Designing a minibinder against a Mycoplasma HNH endonuclease domain-containing protein

The site posed a problem of mixed chemistry: its strands and loops presented aromatic rings, charged side chains and polar backbone groups, and a binder had to cover the nonpolar surface without leaving polar groups buried and unpaired. The target was an HNH endonuclease domain-containing protein from an unclassified Mycoplasma, or possibly one domain of it. All structures and binding effects described here were computed, not measured.

Target sequence: MTSQEQRNKIWRNYFGTKNEGVDFAGRKITKDGDWTEEHIMPSSIKRDNSYENVIPSHRKSNENKADYNTWSDGDYTYQVKNGSKQEGYYHYIIFRKSNNSNEWTQVTPSKLK

The starting binder had 67 residues, with two helices joined by a loop: VPVTPEMSAMLDRHFREREERRARLGLPPFEELRTREERIEYGRENLRFQEEHAEEDDAILRRRLAR

Modelled complex:
Amino acid sequence: MTSQEQRNKIWRNYFGTKNEGVDFAGRKITKDGDWTEEHIMPSSIKRDNSYENVIPSHRKSNENKADYNTWSDGDYTYQVKNGSKQEGYYHYIIFRKSNNSNEWTQVTPSKLK
Amino acid sequence: VPVTPEMSAMLDRHFREREERRARLGLPPFEELRTREERIEYGRENLRFQEEHAEEDDAILRRRLAR
């Protein structure tokens, strides 16, 4: 599988047939743009190079997350939690809470498209 | 998407209990982490904490995945 075919699979897993969408931090990305292949659980913490651990993200979102599984962007606090080992599911999920409220939201899908 | 009250309580409990454990050990809270090394180790603690509580949290996680 070529690098472009790998990128196409990561995009399709997350966005399906859409040509644009928002990443886990709410930043817009486009299918043909320069989005980053983001490990939800970074290799520095636990190695998982499967497609079920990789999502598209905006470069700025990637830089803020870095290789962390708990981080903040000033407005939100983010946590990575376990997902599922079942076929068709992401292995990890990102949740966030506004620093100005106490409500958690899920910001990445549980299932691949 | 908003999470269920059970899931929200679990996420708050995870964060609070980890911060309390760190305070007892004399470690800096999350908002005072400064180095990459500190943040990576914080993340390893996150993973270990989830593994320690997996059986307690299993029903909540399964209900979330079903949605």

Mutations always refer to the binder. Each set was made on the best design so far, initially the starting sequence.

1. S to W at position 8 and Q to W at position 50 made predicted binding much weaker. W8 gained contacts with target N102, E103 and W104. W50 lay against target K81 and N82 but lost the glutamine's hydrogen bonds to the backbone of V80 and N82. The added aromatic surface may not have repaid that loss, and neither mutation was kept.

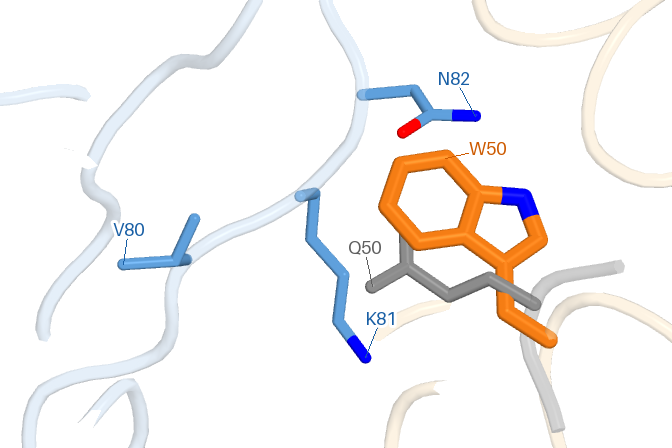
Q to W at position 50 beside target V80, K81 and N82, with the old side chain gray, the new one orange and target residues blue. Here and below, any dashes link polar atoms that lie close in one sampled model; the text follows the consensus of the predictions, so the two can differ.

2. With S to N at position 8 and D to N at position 12, the design ranked higher, and both mutations were carried forward. Where serine had only grazed the target, N8 hydrogen-bonded to the backbone of N102 and W104. N12 gave up a salt bridge with target K97, kept the bond to W104 and added one to the N102 backbone. Amides both donate and accept hydrogen bonds, which probably suited this loop.

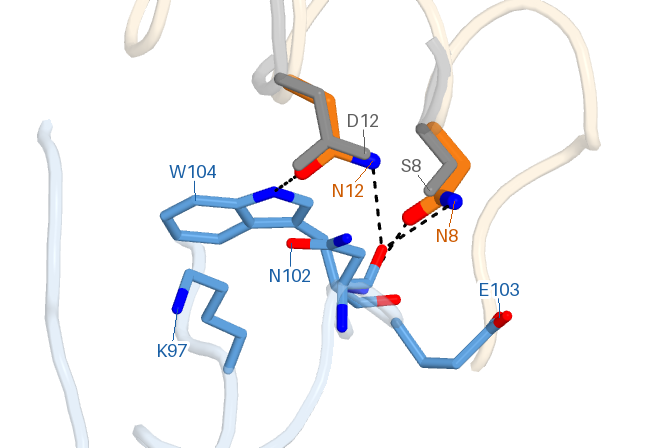
D to N at position 12 and S to N at position 8, with target K97, N102, E103 and W104.

3. R to K at position 39 and L to E at position 47 came out behind in the prediction and were dropped. K39 still rested on target Y68, while E47 replaced packing on target K46 with a salt bridge and touched M41. Nearby, binder N46 lost hydrogen bonds to target V80 and K81, which may have outweighed the new charge pair.

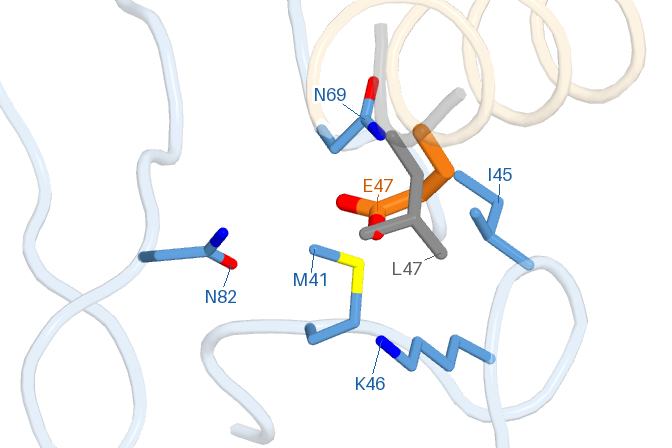
L to E at position 47, with target M41, I45 and K46.

4. L to V at position 11 and E to Q at position 51 were predicted to diminish binding and were not retained. The shorter valine kept target K81 and W104 but no longer reached F95. Q51 lost a marginal contact with target K46, along with the complementary charge. Either change could have been responsible.

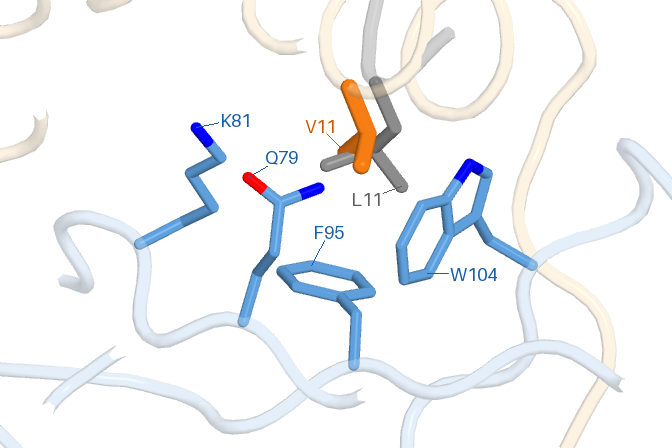
L to V at position 11, with target K81, F95 and W104.

5. The design with N to Q at position 12 and Q to R at position 50 ranked far lower and was discarded. Q12, one methylene longer, held on to target N102 but lost the hydrogen bond to W104. R50 still bonded to target V80 and N82, yet placed a positive charge near K81, a likely source of repulsion.

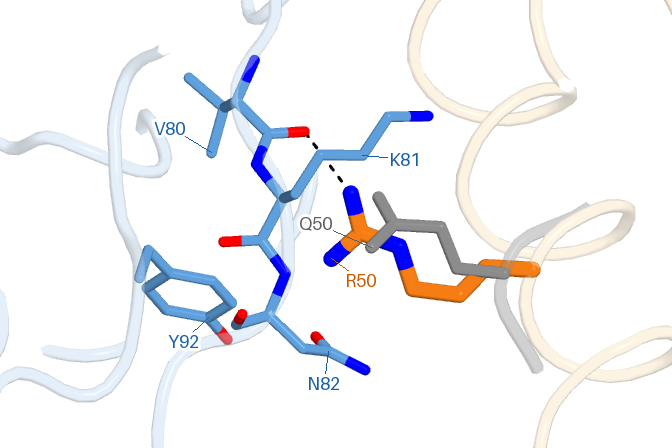
Q to R at position 50, with target V80, K81 and N82.

6. I to F at position 40, R to Q at position 64 and L to N at position 65 were predicted to boost binding, giving a new best design so far. Packing at position 40 moved from target D67 and Y68 to S44 and I45. Q64 replaced glancing contacts with a hydrogen bond to target Q106. N65 stayed against target Y89, left S84, and bonded to S110 and the G83 backbone. These polar contacts plausibly secured the end of the second helix, though no mutation was tested alone.

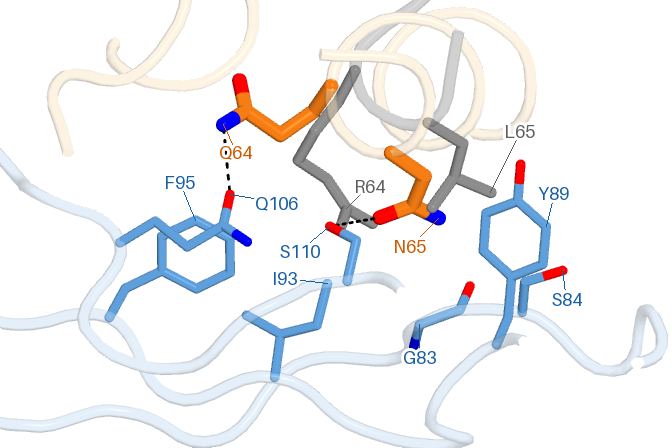
L to N at position 65 and R to Q at position 64, with target G83, Y89, Q106 and S110.

7. After N to D at position 8, F to L at position 30 and E to H at position 51, predicted binding was weaker, so none was kept. D8 lost the bond to the target's N102 backbone, consistent with a carboxylate having no hydrogen to donate. L30 covered target T70 and W71 but no longer S72 or T77, and H51 forfeited a salt bridge with target K46.

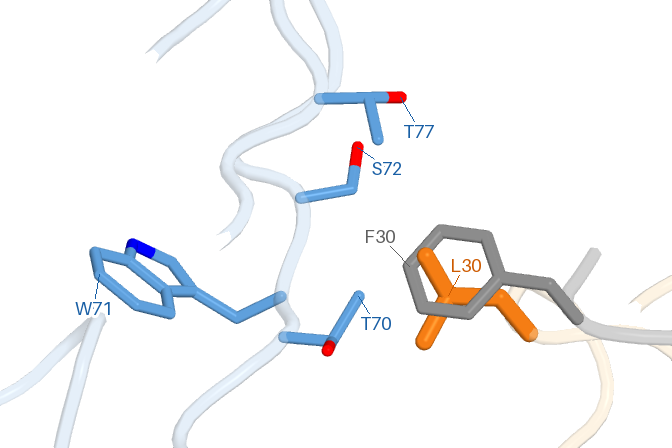
F to L at position 30, with target T70, W71, S72 and T77.

8. V to A at position 1, G to K at position 43 and L to F at position 61 came out far behind in the prediction and were set aside. A1 kept its backbone bond to target Q106 but lost the packing, while F61 gained contacts including target Y89 and I93. K43 lost glycine's backbone bond to target N69 and took over the salt bridge to D67 from binder R36. A long side chain here probably disturbed the helix's close approach.

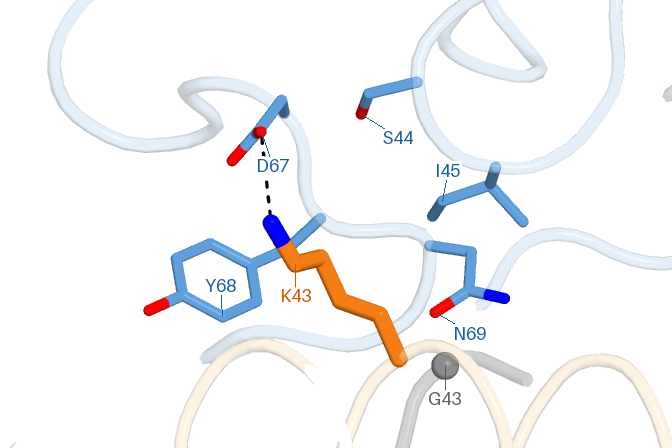
G to K at position 43, with target I45, D67, Y68 and N69.

9. L to T at position 11 and F to I at position 40 came out ahead in the prediction, and both were carried forward. T11 touched target W104 but not K81 or F95. The restored I40 returned from target S44 and I45 to Y68. Binder V3 and F15 gained contacts with target W104, and binder R44 regained its bond to the target's S44 backbone. The benefit may have come from these surrounding adjustments, and the reversal suggested that F40 had not driven the gain in design 6.

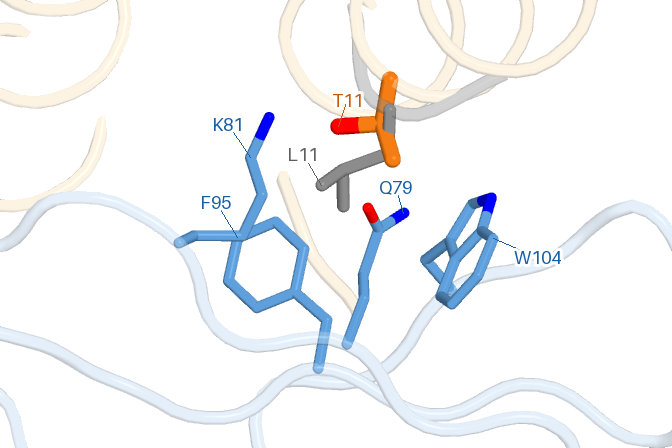
L to T at position 11, with target K81, F95 and W104.

10. D to S at position 57 and N to S at position 65 ranked lower and were dropped. Their hydrogen bonds to target N82 and S110, respectively, disappeared, as did the one from binder Q64 to target Q106. Serine was probably too short to span either gap.

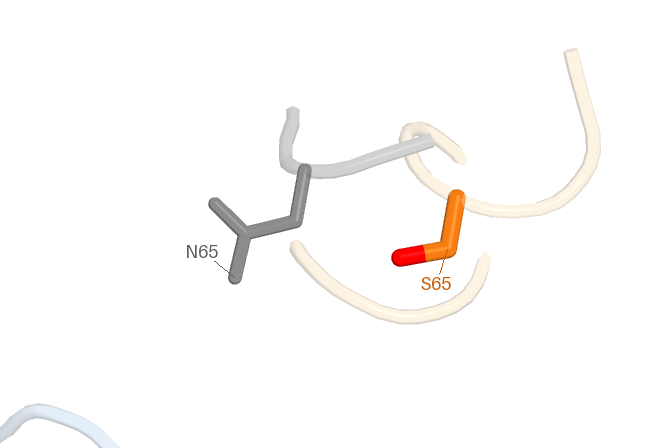
N to S at position 65, with the old binder laid onto the new pose and no target residue near enough to draw.

11. With N to Q at position 12, L to M at position 47 and Q to F at position 64, predicted binding was much weaker, and the best design so far stood. Q12 again missed the bond to target W104. M47 left target I45 and K46 for M41, while F64 traded a hydrogen bond to target Q106 for packing on I93, F95 and Q106. The new nonpolar contacts apparently did not compensate.

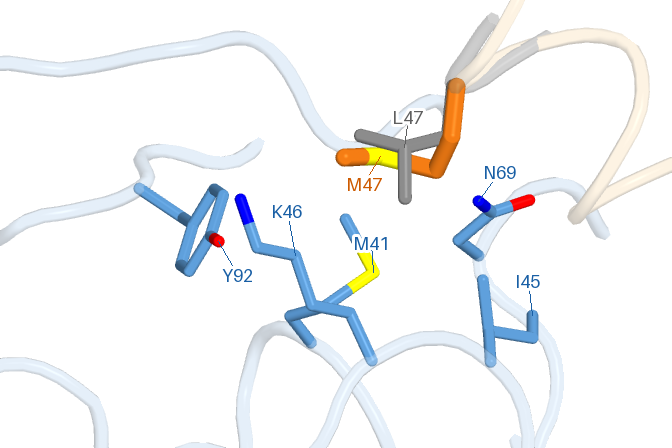
L to M at position 47, with target M41, I45 and K46.

12. R to K at position 39 and Q to S at position 64 were predicted to diminish binding and were not adopted. K39 preserved the contact with target Y68. S64 lost the bond to target Q106, and binder N65 lost its bond to S110. Those losses offered the clearer explanation, although both designs containing K39 had ranked lower.

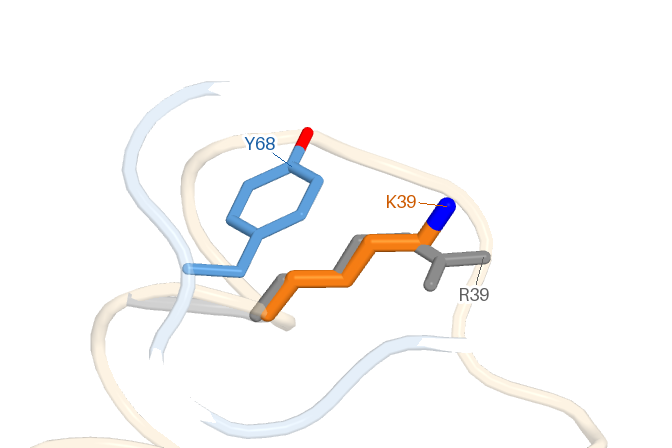
R to K at position 39, with target Y68.

13. N to D at position 46 and N to P at position 65 ranked far lower and were discarded. D46 lost the hydrogen bond to target T70 and only brushed the surface. P65 lost the bond to target S110 and, lacking a backbone NH, may also have distorted the end of the helix.

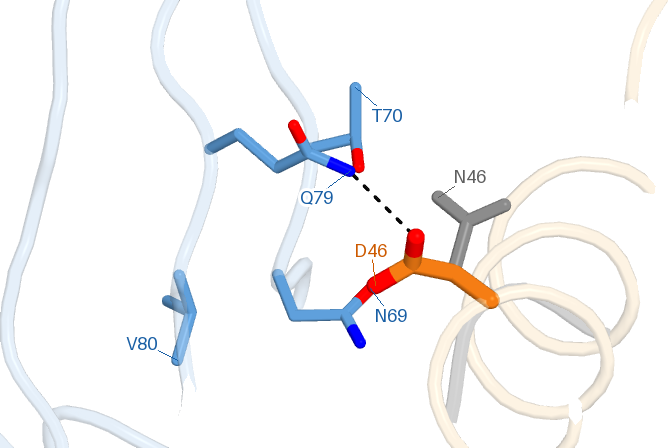
N to D at position 46, with target N69, T70, Q79 and V80.

14. M to I at position 7, N to I at position 12 and R to K at position 36 were predicted to diminish binding sharply, and none was kept. I7 still met target F95, and K36 retained the salt bridge to target D67 but lost contact with Y68. The nonpolar I12 side chain could bond to neither N102 nor W104 of the target, plausibly the largest cost.

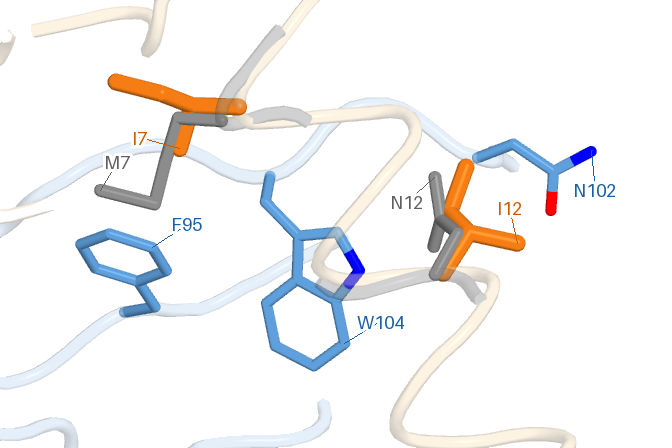
N to I at position 12 and M to I at position 7, with target F95, N102 and W104.

15. The design combining M to R at position 7, N to D at position 46 and E to D at position 51 came out far behind in the prediction and was dropped. R7 left the ring of target F95 for the N82 backbone, and D46 again lost target T70. Position 51 was peripheral before and after, so the other mutations were the likelier causes.

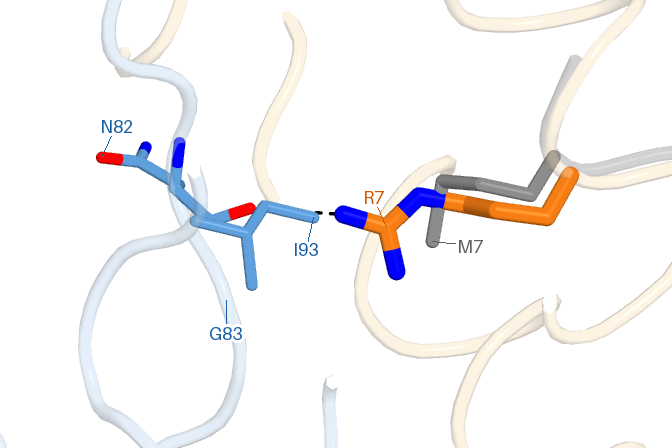
M to R at position 7, with target N82, G83 and I93 and the old binder laid onto the new pose.

16. L to Y at position 47 and D to N at position 57 left predicted binding essentially unchanged and were not adopted. Tyrosine lay against target I45 and K46 as leucine had. N57 lost the hydrogen bond to target N82, suggesting that this bond mattered little, unless the tyrosine offset its loss.

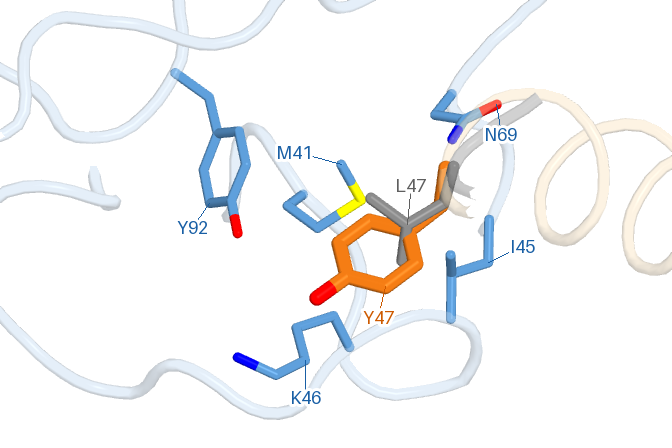
L to Y at position 47, with target M41, I45 and K46.

Design 9 was the best overall, ranking far higher than the start, with a confidently predicted interface. It carried the new residues N8, T11, N12, Q64 and N65.

Final sequence: VPVTPEMNAMTNRHFREREERRARLGLPPFEELRTREERIEYGRENLRFQEEHAEEDDAILRRQNAR

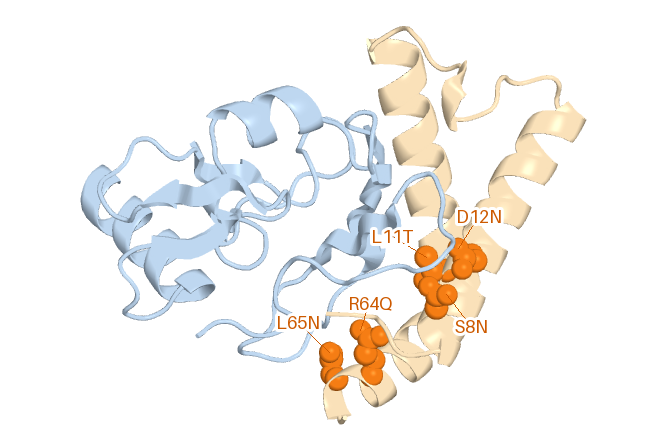
The final complex, with the target pale blue, the binder pale orange and side chains that differ from the start as orange spheres.

Although mutations were always tested in combination, the predictions repeatedly favored amides on the binder: N8 and N12 at the target's N102 to W104 loop, N46 at T70, Q50 at the V80 and N82 backbone, Q64 at Q106 and N65 at S110. They also favored nonpolar cover from binder M7 on target F95, F30 across T70 to S72, and leucine or perhaps tyrosine at position 47 against I45 and K46. Binder G43 allowed a close approach, R36 paired with target D67, and T11 was favored together with I40.

The predictions disfavored designs with a longer or nonpolar residue at binder position 12, aspartate at 46, lysine at 43, tryptophan or arginine at 50, or serine at 64 or 65. Extra bulk and new salt bridges generally fared poorly when existing hydrogen bonds were lost alongside them.